Target, an Asp23/Gls24 family envelope stress response protein from Actinomycetes: MAEQPGKQQTATPADIVAEAVGSVPGVAGLHSGMFGEVGTYLPGRRVSGVRLSEGVTEVHVTLHFGAPVRQTAAQIRDVVATMVGGRVDVTVEDVVAPGYELDTEGSSRA

Starting binder, a nanobody: DVQLQASGGGSVQAGGSLRLSCVASQNIDSFSLMGWYRQVPGSQRERVALILPDLTLYAGSVEGRFTISRDNAKNSIYLQMNNLKPEDSAVYYCRAYTDYEYWGQGTQVTVSS

In silico complex, binder last:
């Protein structure tokens, strides 16, 4: 669905974190956890893969195959740390082949 | 409310360059994130380049060829696009995050082989 010009919806810290994380090279998408448990619930919607707590921000991702896992996770953590206070925990949940589409939860098919 | 005006699109041969500009209707010093996105008809809009207060991020397909920059005095961000390829052809959109998400109107980039 094409975005219209102008004002859209409220932008919460979780939205901004998710957008920045999704832009890190090697990241295929946000991942809502093995049981769908990782996310930020908002009125009428949810931000998958980002959980903001006092002092801790958790980010769960799927990476593209071949991405250097440690380096990519470190870059995600550094990016998120510019935006939030406290500790940043990054979890790589899955790796997908280039060109595969992710489902709405950012999970790959096994 | 913030208004974003993107410009600088056009037609160019492969290997050429273009510079996109996005002017905000207000000061951008406090914006959490701004960026450039692009869309080919029938596809989802994809992230191209983001600029945050202390860093920039690029899609892998454009890294090394595109440069995002910010000029707070002019309330503007830019996308310098070098070594353009036909697959870079798209409508390019400017986006900003404040307490709300804002989109600008698109500017067409067409790269001929």

The site has a helical face, including target I16, E19, A20, S23, V79 and M83, and an N-terminal loop running from target E3 to A11. The binder's CDR1, CDR2 and nearby framework meet the helices, while much of CDR3 lies along the loop. Residues are numbered sequentially along each chain, not by an antibody scheme.

Every structure and binding outcome here is a computed prediction, not a measurement. Each round makes an edit to the running best and is compared with it, and only improvements carry forward.

What would you expect if S32->V were applied to the binder? Expect weaker binding, likely. In CDR1, serine rests against target I16, whereas valine meets target M83. Binder R47 gains a hydrogen bond to target S23, but binder D1, L50 and L57 lose their packing on target K7, E19 and A20, respectively. The branched side chain may shift how the binder sits.

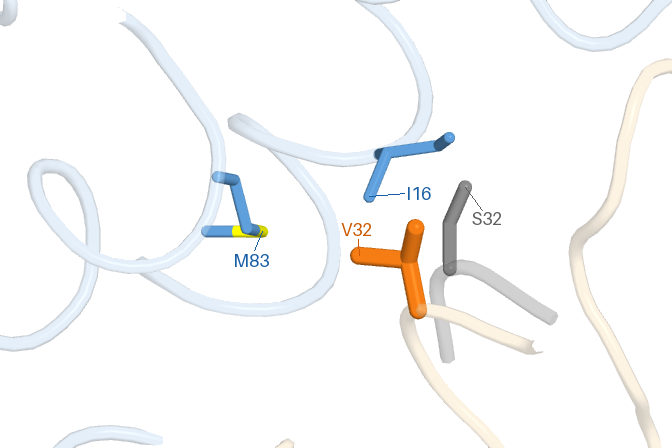
S32->V beside target I16 and M83, with the old side chain gray, the new one orange and target residues blue. Here and below, any dashes link polar atoms that lie close in one sampled model; some don't hold up in repeat predictions, and the text doesn't count them.

Is L50->R in the binder's CDR2 worth making? Probably not; binding is predicted to fall sharply. Leucine lies against target E19 and S23, and with arginine the binder cannot be placed reliably. A positive charge might seem to suit the glutamate, but arginine may be too long here, and binder R47 and R95 already pair with that acid.

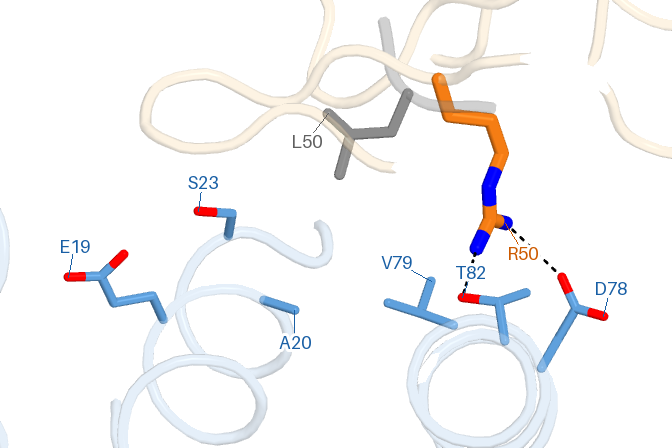
L50->R with target E19, A20, S23, D78, V79 and T82.

Would L50->D tighten or loosen the grip on the target? It is predicted to loosen it greatly. Leucine's contacts again give way to an uncertain binding arrangement. Aspartate could repel target E19, and the failure of both charges suggests that this spot is too enclosed for a charged group.

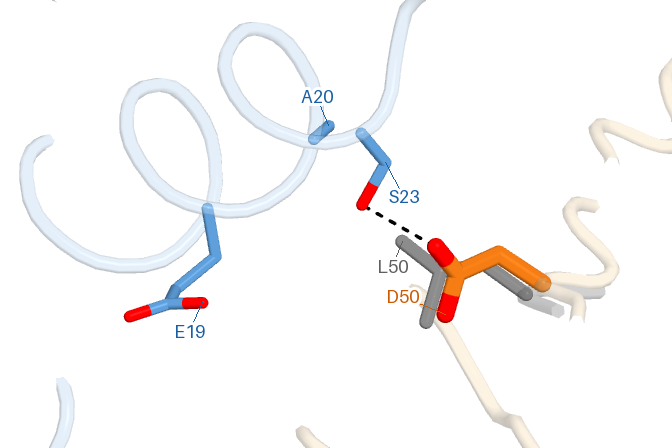
L50->D with target E19, A20 and S23.

Is it true that Y100->Q in the binder's CDR3 would impair recognition? True, predicted recognition suffers badly. Tyrosine lies across target K7, Q9 and T10, while the glutamine variant has no dependable modelled position. The flat ring probably gives the loop a surface that a flexible amide cannot.

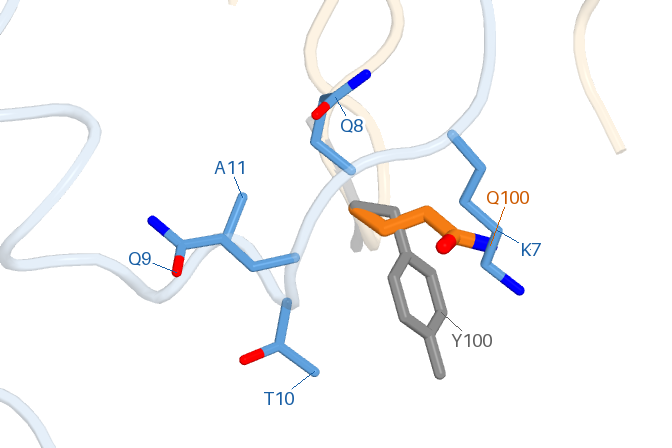
Y100->Q laid onto the earlier design's pose, with target K7 through A11.

In which direction does Y102->Q push binding? Steeply downward, by prediction. This CDR3 tyrosine sits against target K7, and without it no convincing complex emerges. Aromatic rings pack well on lysine's hydrocarbon stem, which may be what glutamine fails to replace.

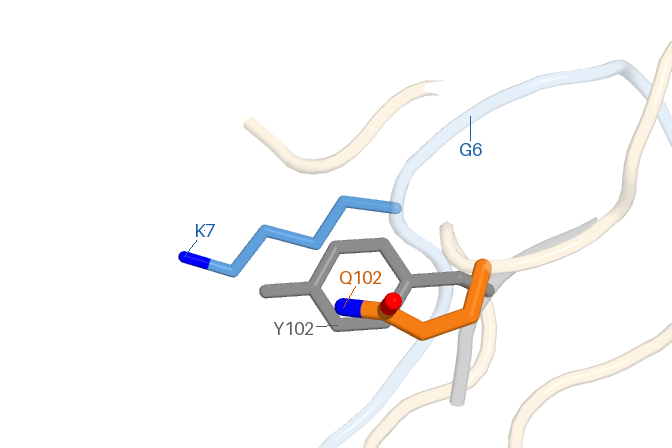
Y102->Q laid onto the earlier design's pose, with target G6 and K7.

What would you expect from E101->S in the binder's CDR3? Expect stronger binding, probably; the edit joins the running best. Glutamate packs against target Q8, and its backbone hydrogen-bonds to the backbones of target Q8 and Q9. Serine keeps only the Q9 bond. Meanwhile, binder Y97 gains a hydrogen bond to target E19 and leaves target D15. Backbone pairing needs no long side chain, and a smaller one may let CDR3 settle better.

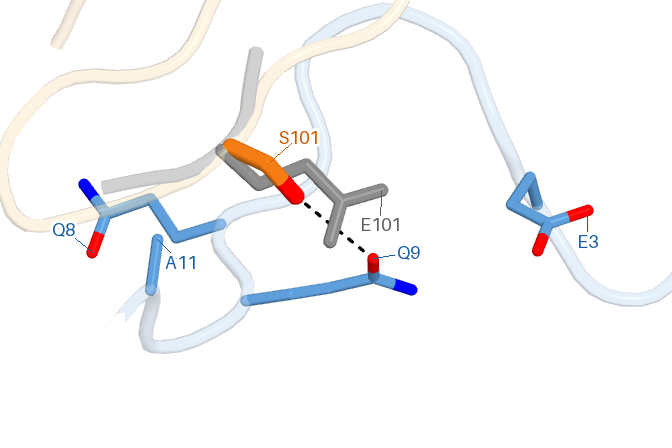
E101->S with target E3, Q8, Q9 and A11.

Is L50->T worth making in the binder? Probably, yes. A gain in binding is predicted, and T50 carries forward with S101. Leucine only packs against target E19 and S23; threonine gives up E19 but both touches and hydrogen-bonds to S23. Binder L33 also reaches target A20. A small, neutral partner for the serine seems to outweigh the losses: binder L55 and L57 leave target T82 and A20, and binder R95 drops its salt bridge to target E19.

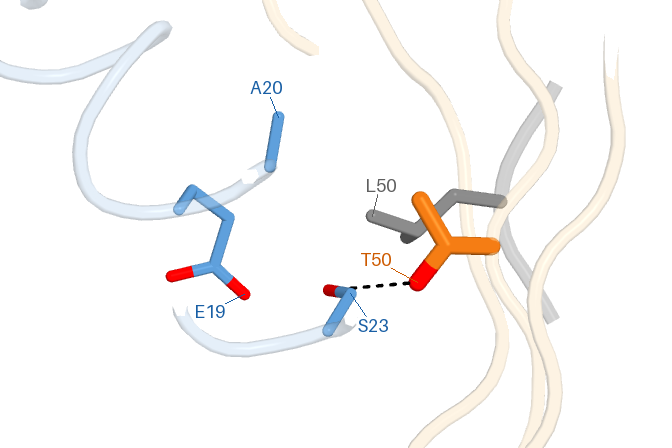
L50->T with target E19, A20 and S23.

Would T98->Y in CDR3 tighten or loosen the grip? Tighten it, according to the prediction, so Y98 enters the running best. Threonine only grazes target A11 and I16, and tyrosine only grazes A11, so direct contact does not explain the gain. Elsewhere, binder D1 picks up packing and a salt bridge with target K7, binder R95 regains target E19, and binder Y100 and Y102 lose contact with target Q8. The ring may act through the shape of CDR3.

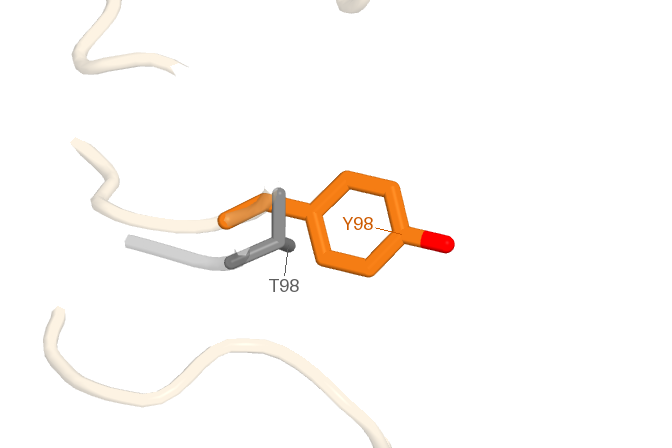
T98->Y, with no target residue near enough to be drawn.

Is it true that Y100->M would impair recognition? True, recognition is predicted to weaken. Methionine keeps tyrosine's contacts with target Q9 and T10 but misses K7. Binder W103 also loses its backbone hydrogen bond to target G6, and binder Q105 parts from target P5. A flexible hydrophobic chain seems to do only part of the ring's job.

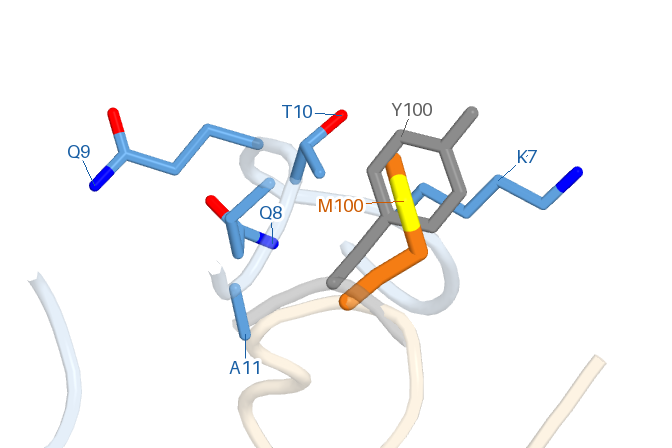
Y100->M with target K7 through A11.

Which way does Y100->R push binding? Far downward, in the prediction. Tyrosine's seat on target K7, Q9 and T10 is replaced by no trustworthy arrangement. Arginine removes the ring and could also repel the target lysine.

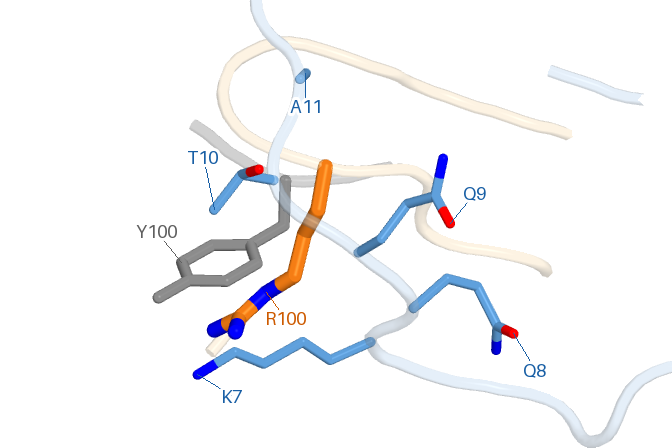
Y100->R laid onto the earlier design's pose, with target K7 through A11.

What would you expect if L33->N were applied to CDR1? Expect much weaker binding. Leucine nestles against target I16, E19 and A20, whereas the asparagine variant cannot be positioned with confidence. The two side chains are similar in size, so the likely problem is a polar amide on a largely nonpolar patch.

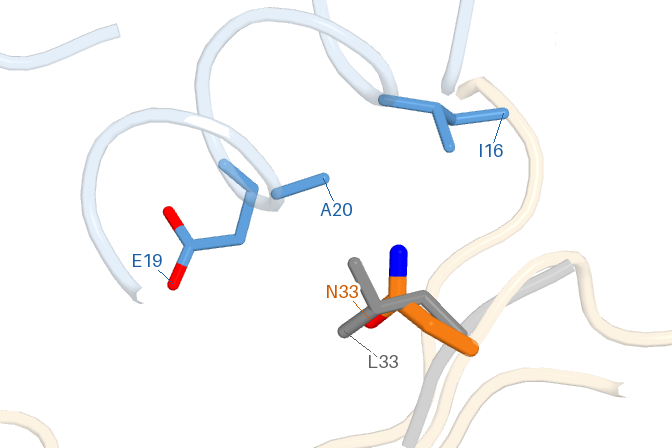
L33->N laid onto the earlier design's pose, with target I16, E19 and A20.

Is R95->K, at the base of CDR3, worth making? Not for binding; little change is expected, and the running best keeps arginine. Arginine forms a salt bridge with target E19, while lysine has no lasting contact with the target. The bridge appears dispensable, perhaps because binder Y37, R47 and Y97 also engage that glutamate.

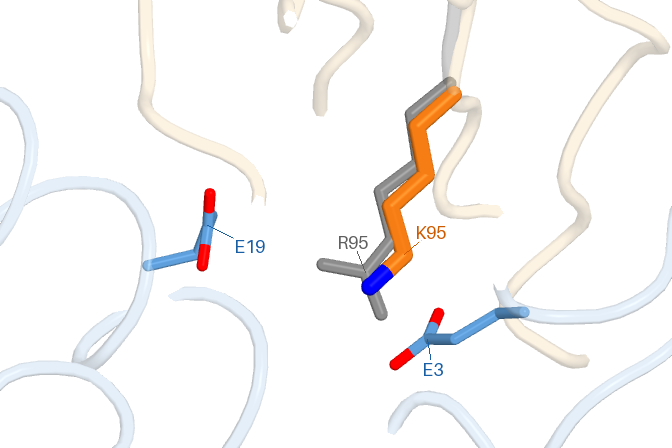
R95->K with target E3 and E19.

Would Y98->M tighten or loosen the grip? It is expected to loosen it. Tyrosine brushes target A11, and methionine brushes A11 and I16, as threonine does. The indirect changes from the T98->Y round reverse: binder D1 lets go of target K7, binder R95 loses target E19, and binder Y100 and Y102 return to target Q8. This supports the idea that the ring helps arrange its neighbours.

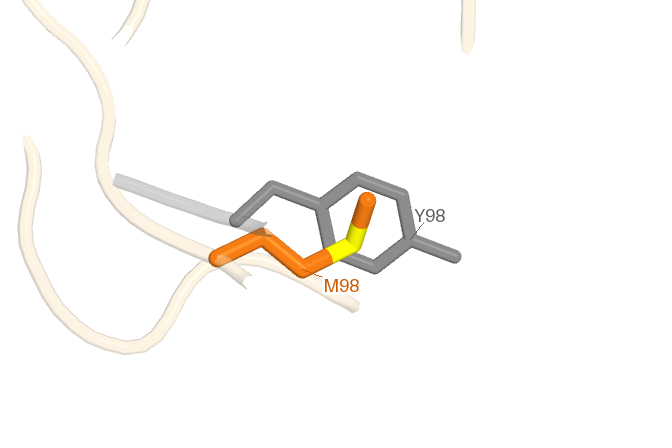
Y98->M, with no target residue near enough to be drawn.

Is it true that L52->W in CDR2 would impair recognition? True, and the predicted loss is large. Leucine touches target M83; tryptophan keeps that contact and adds target A20, but binder L33 loses both I16 and A20 on the target. The bulky ring probably crowds out a more valuable neighbour.

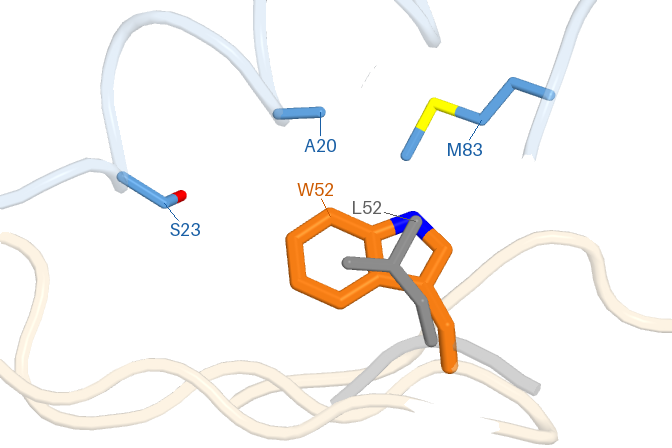
L52->W with target A20, S23 and M83.

In which direction does Y100->N push binding? Predicted binding drops steeply. With tyrosine's packing on target K7, Q9 and T10 removed, the binder finds no reliable placement. Like glutamine, asparagine presumably offers too little nonpolar surface.

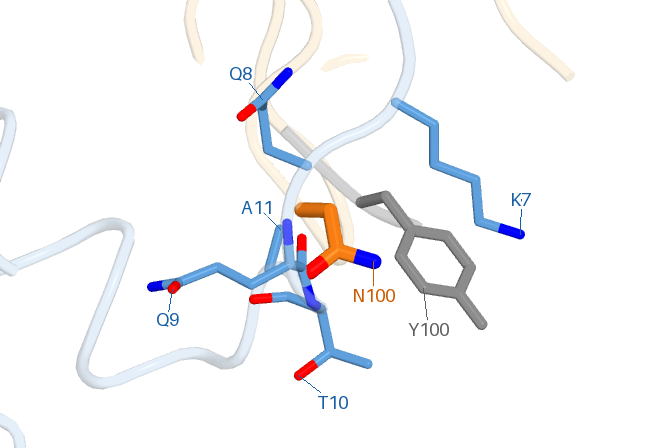
Y100->N laid onto the earlier design's pose, with target K7 through A11.

What would you expect from L57->I in CDR2? Expect roughly unchanged binding, so leucine stays. Both side chains lie against target S23 and V79, and isoleucine also reaches target V24. The added contact brings no clear benefit, suggesting that either hydrophobic shape serves.

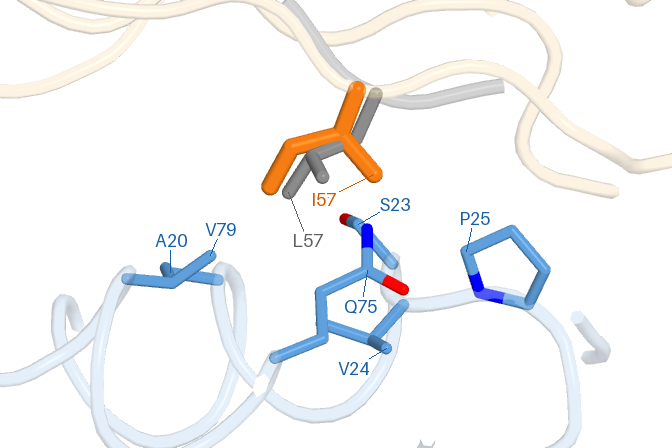
L57->I with target A20, S23, V24, P25, Q75 and V79.

Is Y100->D worth making in the binder? Probably not; binding is predicted to fall heavily. Where tyrosine covers target K7, Q9 and T10, aspartate leaves the complex poorly defined. Any attraction to the target lysine apparently cannot make up for the missing ring.

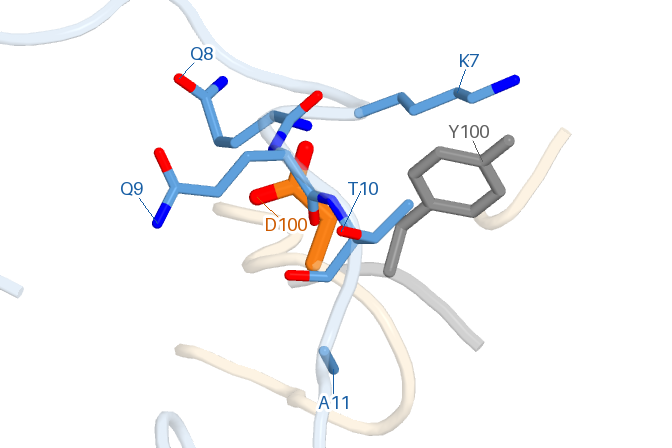
Y100->D laid onto the earlier design's pose, with target K7 through A11.

The best design overall carries L50->T/T98->Y/E101->S. It is predicted to bind far better than the starting nanobody, and its interface is modelled with confidence.

Final sequence: DVQLQASGGGSVQAGGSLRLSCVASQNIDSFSLMGWYRQVPGSQRERVATILPDLTLYAGSVEGRFTISRDNAKNSIYLQMNNLKPEDSAVYYCRAYYDYSYWGQGTQVTVSS

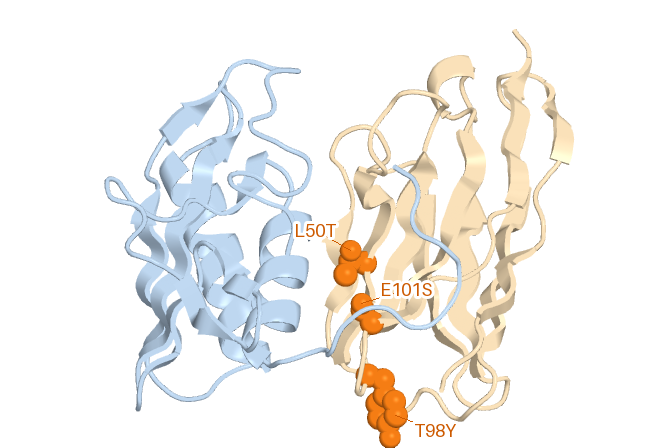
The final complex, with the target pale blue, the binder pale orange and the side chains of L50->T/T98->Y/E101->S as orange spheres.

The predictions favor a binder that holds both the loop and the helices. Along the loop, binder D99, S101 and W103 pair backbone to backbone with target A11, Q9, Q8 and G6. Tyrosines at binder 100 and 102 supply packing around target K7. Serine suits binder 101 better than glutamate, and tyrosine is preferred at 98, probably for an indirect reason.

On the helices, the predictions favor leucine at binder 33 against target I16 and A20, and a small, neutral hydrogen-bonding threonine at binder 50 facing target S23. Binder Y37, R47 and Y97 give target E19 its polar partners, while medium-sized hydrophobic residues at binder 52, 55 and 57 cover target V79, T82 and M83. The binder tolerates isoleucine at 57 and lysine at 95. The predictions weigh most heavily against charge at binder 50, tryptophan at 52, amides at 33 or 102, and amide or charged side chains at 100, and less heavily against valine at 32 and methionine at 98 or 100.